Target, a YecA family protein from Pseudomonadota: MNKGVLAQATVRASEALDAVYRAFEMPAPSRIEGCPCCIDTRGTDVLLATPLREISGMALWRYVSGAFLTVGDEQDFRYLLPRILDVSVSDPANANNPEIVLGKLSLAGWDSWPPHEKAVIEMFVGAWFELALASDLAEADEGWIGWDAESVLCGAARAGVQLDRWLLRLAAPDAAPVLANIRDRFPRKPSGFWEDVPCAFHAVRVFLDQGRA

Starting nanobody: DVQLVESGGGLVQPGGSLRLSCAYSGSTFGLRHFDWYRQAPGKERELVAGIRSYSTYYADSTNYADSVKGRFTISRDSAKNTVYLQMNSLKPEDTAVYYCNALKFSLRGITDYWGQGTQVTVSS

Predicted structure:
Amino acid sequence: MNKGVLAQATVRASEALDAVYRAFEMPAPSRIEGCPCCIDTRGTDVLLATPLREISGMALWRYVSGAFLTVGDEQDFRYLLPRILDVSVSDPANANNPEIVLGKLSLAGWDSWPPHEKAVIEMFVGAWFELALASDLAEADEGWIGWDAESVLCGAARAGVQLDRWLLRLAAPDAAPVLANIRDRFPRKPSGFWEDVPCAFHAVRVFLDQGRA
Amino acid sequence: DVQLVESGGGLVQPGGSLRLSCAYSGSTFGLRHFDWYRQAPGKERELVAGIRSYSTYYADSTNYADSVKGRFTISRDSAKNTVYLQMNSLKPEDTAVYYCNALKFSLRGITDYWGQGTQVTVSS
Repeated sequence: MNKGVLAQATVRASEALDAVYRAFEMPAPSRIEGCPCCIDTRGTDVLLATPLREISGMALWRYVSGAFLTVGDEQDFRYLLPRILDVSVSDPANANNPEIVLGKLSLAGWDSWPPHEKAVIEMFVGAWFELALASDLAEADEGWIGWDAESVLCGAARAGVQLDRWLLRLAAPDAAPVLANIRDRFPRKPSGFWEDVPCAFHAVRVFLDQGRA
Repeated sequence: DVQLVESGGGLVQPGGSLRLSCAYSGSTFGLRHFDWYRQAPGKERELVAGIRSYSTYYADSTNYADSVKGRFTISRDSAKNTVYLQMNSLKPEDTAVYYCNALKFSLRGITDYWGQGTQVTVSS
């Protein structure tokens, strides 16, 4: 049951990601600027010398962690974005995790981007949440506690995505094992990545508190 | 490609301890699932312990077979690209070849990798 759902969610996320790659297809920038004392990071050189679809998570994480703080601008972020998302789905370690990656969309000011670019990103983030949920459900069937859905939920909140439909999805009976895990762990007050999005945190907290005993 | 190399096996008395290591190398991107399996002569391979990694902001999730629960501990040191199996209070029935297994996850598919195995013998 859950393996078939996971396979379908994987295909849908892959198709949505390919649409992101197409919408953001552009020439590589000639250089990536940064803080003079920190600019000599080996990750930025490799990022421009490596074909976009081949850039590894090891090459990306220093860029991602510093983007819009110590390194890079909107143009290089838009060029790298499809690969950043691609890596975050597969290997969310270090600064490639959904909370940081999707938070960078807000720093990039993506709210003002062309409507088709926003739509493609929103469709991908939705497909990503469904994949994360399907993954956690398949893990739950095998006796594991997975955290991918909670991670993507937080990232989406940090990107400014409305969570109403996603909370409705978690309330569905088939999502019950994942909802129970989130309810058991979710903090009482905004902490960590939720501190930047207190309204979204509150909405999630209220939703979780309405659950049945 | 990914290579897994087990080490730390050997001969040990009942009640003793061993620590197995699984060093992973190569294209390690997407390695989030590691399991230890064992296979005694004439028996089917069985899951012993597993570890699942998520973002760095969540604790790894671990599970154990009932027969080893409380005696064995799986852990991962990402800085050393190594997964460990600490085996305490060893019993003759723990005698087996122990294999490390990893799953490489991506939107393009899931690939599993196996080590060559390391022998553990518990004998008086």

The site combines target helices, bearing L6, A13, S14, V89 and E139, with two loop stretches, D91–N97 and G143–W147. Numbering runs sequentially along each chain, without an antibody scheme. All structures are computed, and every statement about binding is a prediction from a modeled interface rather than a measurement.

## Round 1: positions 50 and 51

What do G50D and I51K do in the binder's CDR2? They are predicted to be strongly deleterious. Both original residues only graze target W144, and the variant has no reliable pose. The two new charges may disturb the nanobody's own packing.

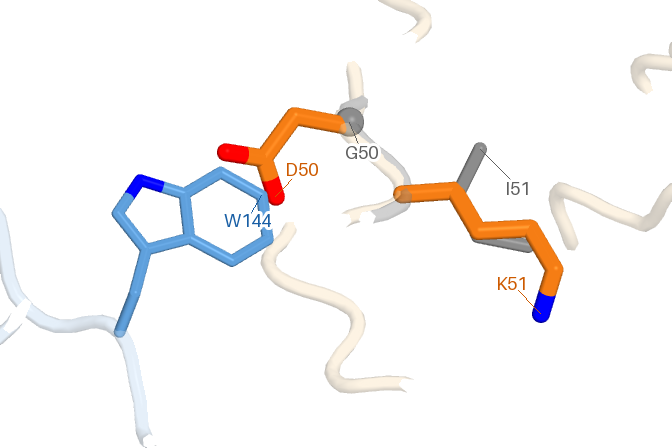
G50D and I51K near target W144, with the variant overlaid on the earlier pose; old side chains are gray, new ones orange and target residues blue. Each close-up shows one of several predicted models, with close polar atoms joined by dashes; some don't hold up in repeat predictions, and the text doesn't count them.

## Round 2: positions 107 and 108

How do L107Y and R108K fare in CDR3? The variant ranks far lower. L107 rests against target A13, S14, L17 and V89, while R108 hydrogen-bonds to S14. No convincing complex forms after the edits, perhaps because tyrosine crowds this largely nonpolar patch.

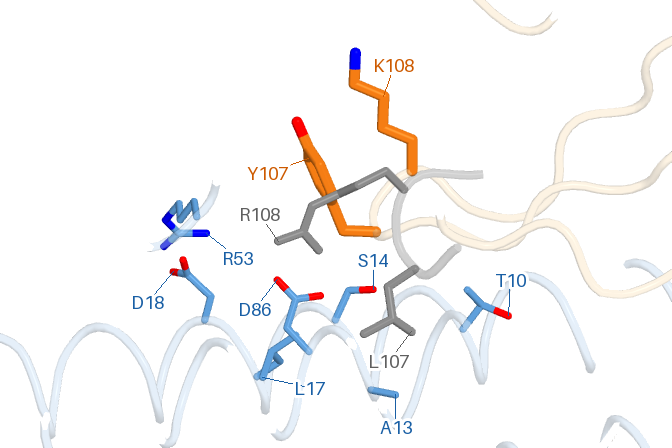
L107Y and R108K with target A13, S14, L17 and R53.

## Round 3: positions 56 and 105

Does pairing T56L in CDR2 with F105R in CDR3 matter? It is predicted to be neutral. Both positions start with only glancing contacts. L56 now meets target A95 and R105 meets L6, but contacts elsewhere come and go, and the starting sequence remains the working design.

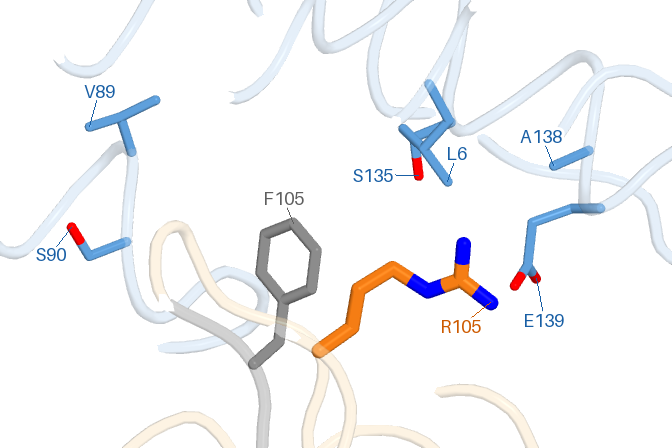
F105R with target L6, V89, S90 and E139.

## Round 4: positions 29, 33 and 58

What comes of F29P and H33R in CDR1, with Y58F in CDR2? The ranking is essentially unchanged, and the edits are not kept. P29 retains only target D91 of phenylalanine's four partners, and F58 lacks tyrosine's hydrogen bond to E99. R33 adds a salt bridge to target E142 and leans on W144, so gains may offset losses.

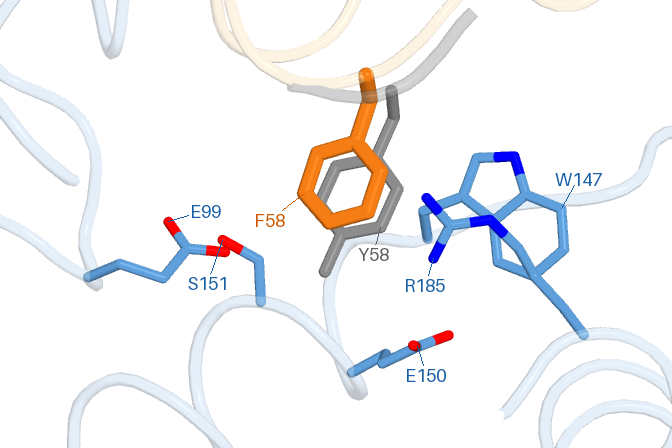
Y58F with target E99, W147, S151 and R185.

## Round 5: positions 29 and 33

And F29N with H33N? This pair is predicted to be beneficial and enters the working design. N29 gives up target G57, V87 and S90, keeping D91. N33 hydrogen-bonds to target E139, which histidine only skimmed, while binder R32 gains a bond to S135 and Y54 settles against E139 and I145. A fuller polar network around E139 may explain the gain.

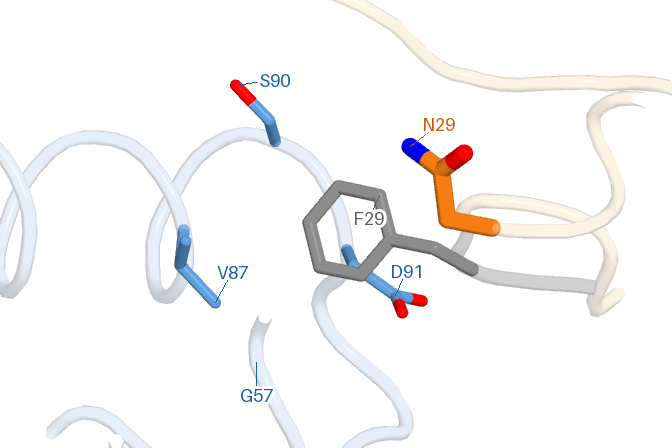
F29N with target G57, V87, S90 and D91.

## Round 6: positions 53 and 110

What follows from S53L in CDR2 and I110V in CDR3? The variant is a poorer predicted binder. Position 53 still hardly reaches target A93, and the shorter valine loses isoleucine's contact with L6. Binder Y54 also loses its hydrogen bond to target E139, so either region could be responsible.

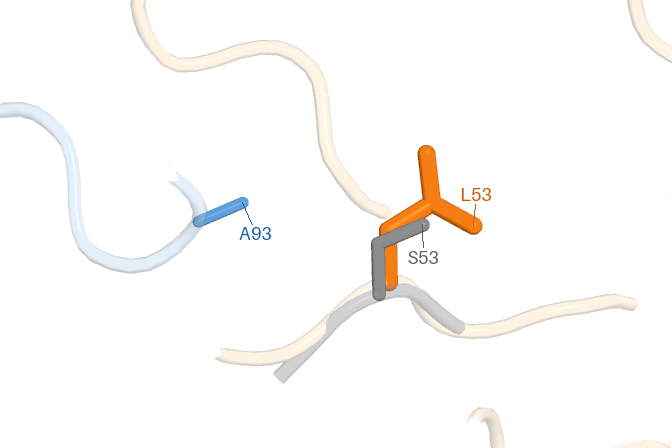
S53L beside target A93.

## Round 7: positions 29, 56 and 108

How does N29F combine with T56L and R108D? The predicted effect is negative. F29 recovers target V87 and S90, L56 adds A95, and position 108 loses a faint touch on T10. Binder Y54 no longer lies against target E139, which may outweigh the added hydrophobic contact.

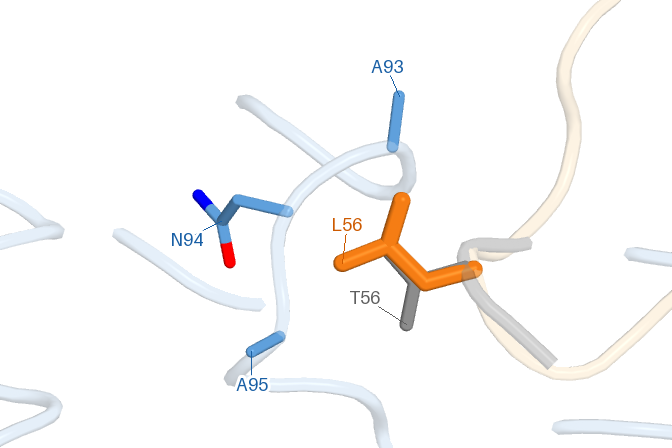
T56L with target A93, N94 and A95.

## Round 8: positions 32 and 52

What happens with R32Y in CDR1 and R52Y in CDR2? They are computed to be highly unfavorable. R32 forms a salt bridge with target D148, and R52 forms one with E139. Uncharged tyrosine can replace neither, which plausibly explains why the variant finds no dependable pose.

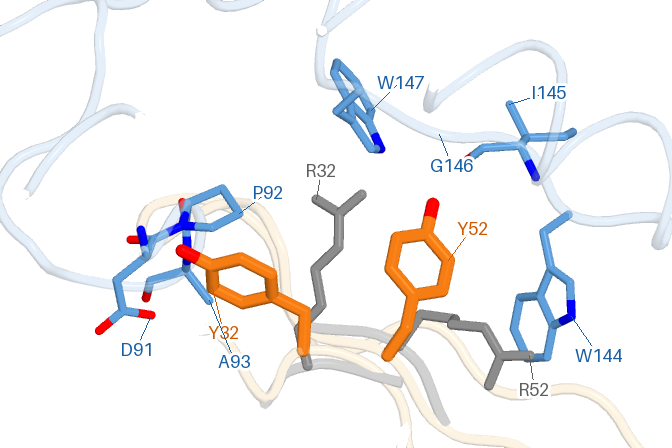
R32Y and R52Y, overlaid on the earlier pose, with target P92, W144 and W147.

## Round 9: positions 29, 53 and 56

Where do N29F, S53T and T56P leave the design? It ranks lower. F29 again reaches target V87 and S90, T53 meets A93, and P56 trades N94 for A93 and A95. As in round 7, phenylalanine's return coincides with binder Y54 losing its packing against target E139, though neither round isolates that edit.

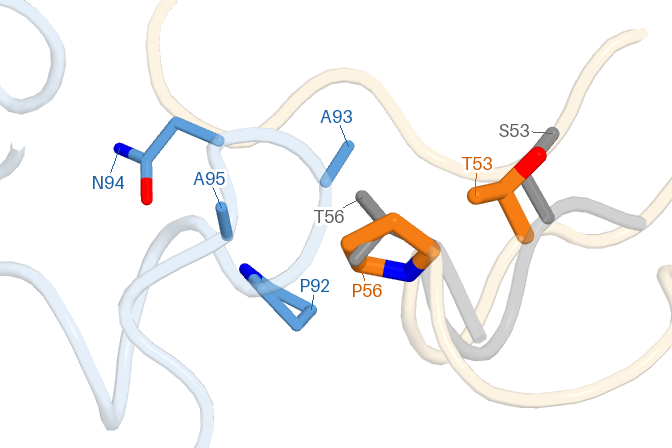
T56P and S53T with target P92, A93, N94 and A95.

## Round 10: positions 56, 105 and 108

What about T56A, F105R and R108E together? They give a better predicted binder, and all three are carried forward. A56 exchanges threonine's contact with target N94 for a backbone-to-backbone hydrogen bond with A93, and binder Y57 bonds to the backbone of A95. A smaller side chain may let the loops approach more closely.

R105 forms a salt bridge with target E139, unlike in round 3, so its role appears to depend on context. E108 has no lasting target partner.

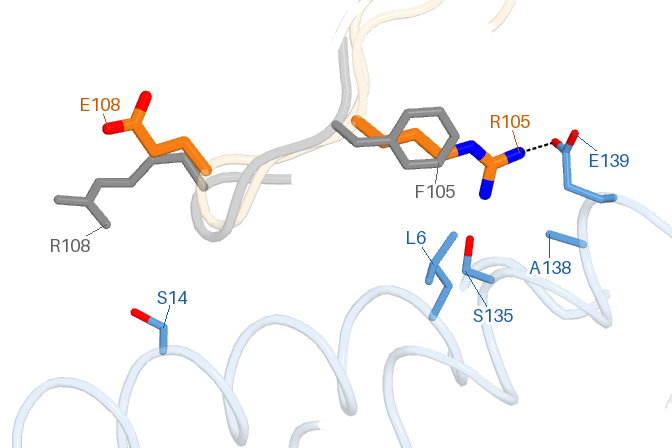
F105R and R108E with target L6, S14, S135 and E139.

## Round 11: positions 56 and 105

What is the effect of A56P with R105F? It is predicted to be deleterious. Proline, which has no backbone NH, touches target N94 but loses the bond to A93. Phenylalanine gives up the E139 salt bridge and merely brushes S90 and S135. Either loss could account for the drop.

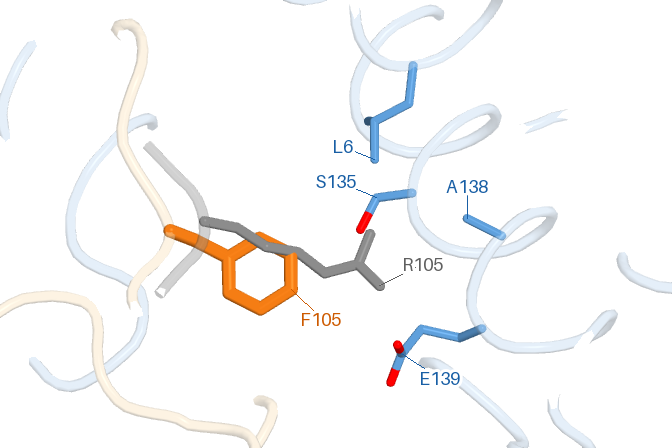
R105F with target L6, S135, A138 and E139.

## Round 12: positions 105 and 107

How do R105K and L107F compare with the working design? They rank lower. Lysine preserves the salt bridge to target E139, and F107 extends leucine's contacts to A13, L17 and S90. However, binder I110 comes away from target L6, suggesting that the larger ring may displace CDR3.

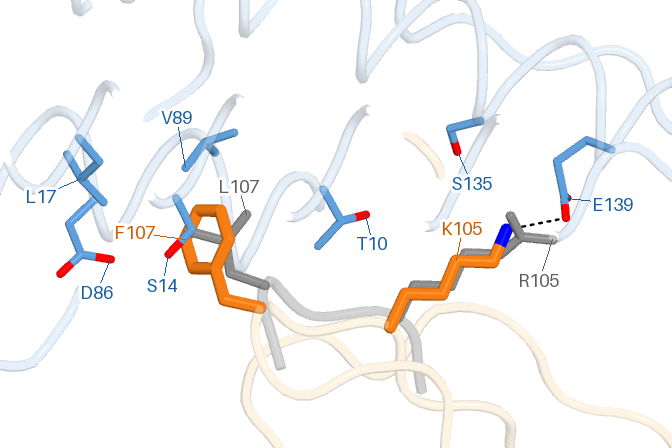
L107F and R105K with target S14, L17, V89 and E139.

## Round 13: positions 51, 54 and 55

What do I51L, Y54N and S55W bring to CDR2? The predicted effect is strongly negative. L51 remains marginal, while W55 gains broad contact, including target P92, N97 and D148. N54 loses tyrosine's hydrogen bond to target E139 and its fit along I145–W147, and binder R32 and Y57 each lose a hydrogen bond. Tryptophan's new contacts apparently cannot compensate.

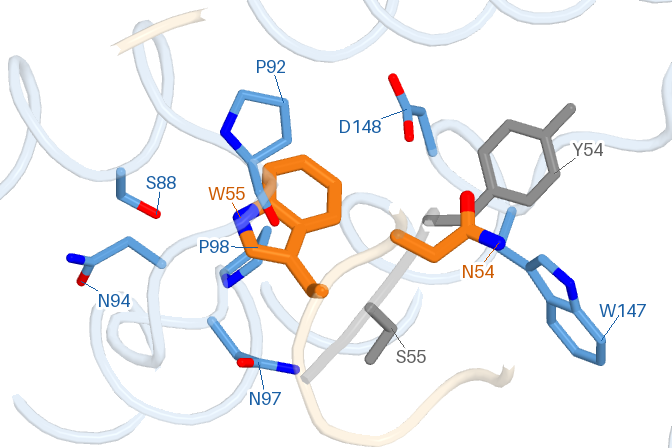
S55W and Y54N with target P92, N97, W147 and D148.

## Round 14: positions 29 and 58

How does the binder respond to N29P and Y58V? The pair is computed to be favorable and joins the working design. P29 sits against target D91, which asparagine by now only grazes, and V58 keeps tyrosine's contact with W147. These small differences explain little, although proline may steady CDR1.

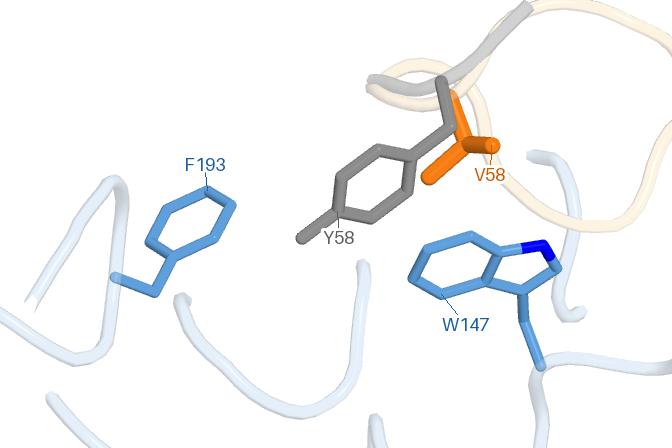
Y58V with target W147 and F193.

## Round 15: positions 32, 57 and 109

What results from R32Y, Y57A and G109Q, one in each CDR? The variant is a far poorer predicted binder, with no trustworthy pose. Tyrosine at 32 again removes the charge facing target D148. Alanine lacks the ring that Y57 lays against target A95, N97, I100 and F193, whereas G109 had only skimmed T10. The first two edits seem the likelier causes.

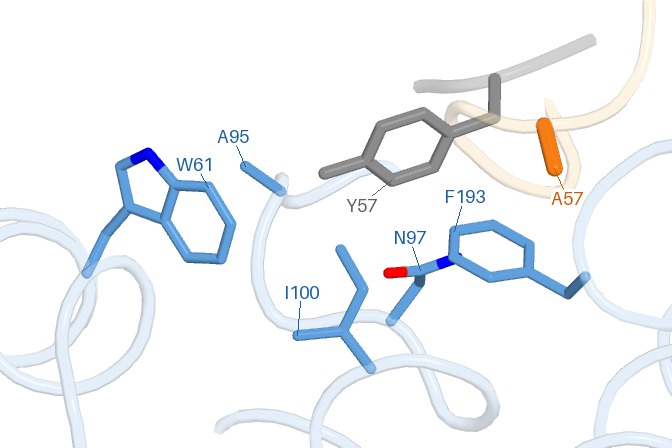
Y57A with target A95, N97, I100 and F193.

## Round 16: positions 56 and 107

How do A56W and L107N perform? They are predicted to be strongly deleterious. W56 hydrogen-bonds to target N97 but loses the backbone bond to A93, and binder Y57 shifts from A95 and N97 toward E99. N107 makes a backbone hydrogen bond to target S14 but abandons leucine's packing on A13, S14 and V89. The new bonds seem a poor exchange for the earlier fit.

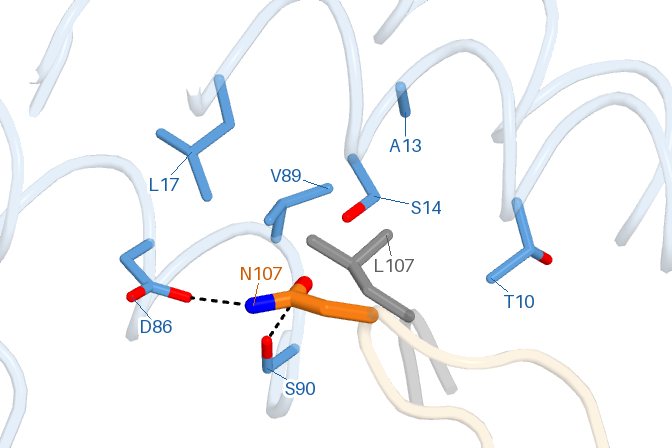
L107N with target A13, S14, L17 and V89.

## The resulting design

The best design comes from round 14: DVQLVESGGGLVQPGGSLRLSCAYSGSTPGLRNFDWYRQAPGKERELVAGIRSYSAYVADSTNYADSVKGRFTISRDSAKNTVYLQMNSLKPEDTAVYYCNALKRSLEGITDYWGQGTQVTVSS

It carries F29P, H33N, T56A, Y58V, F105R and R108E relative to the start, ranks far higher, and has a confidently predicted interface.

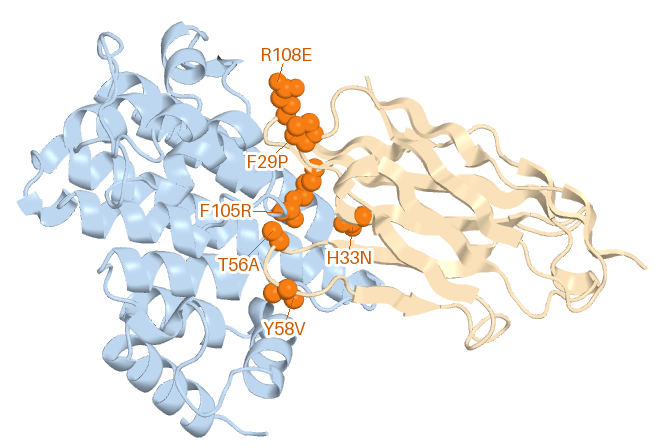
The whole final complex, with the target pale blue, the binder pale orange and side chains differing from the start as orange spheres.

## What this target wants

The predictions favor positive charges and hydrogen-bond donors facing the target's acidic residues: binder R32 at D148, and N33, R52 and Y54 around E139. Binder R105 can also pair with E139, but is not among the final model's main contacts.

They favor tyrosines at binder positions 54 and 57, lying along target I145–W147 and against I100 and F193. Alanine suits position 56, where the backbone meets target A93, while compact P29 and V58 suffice at D91 and W147. In CDR3, aliphatic L107 and I110 cover the target's helical surface.

The predictions disfavor charges at binder positions 50 and 51, tyrosine in place of R32 or R52, shrinking Y54 or Y57, and aromatic or polar replacements for L107. These edits all come in combinations, so individual blame is inferred. Extra contact alone is a poor guide, since bulkier side chains repeatedly add contacts in variants that rank lower.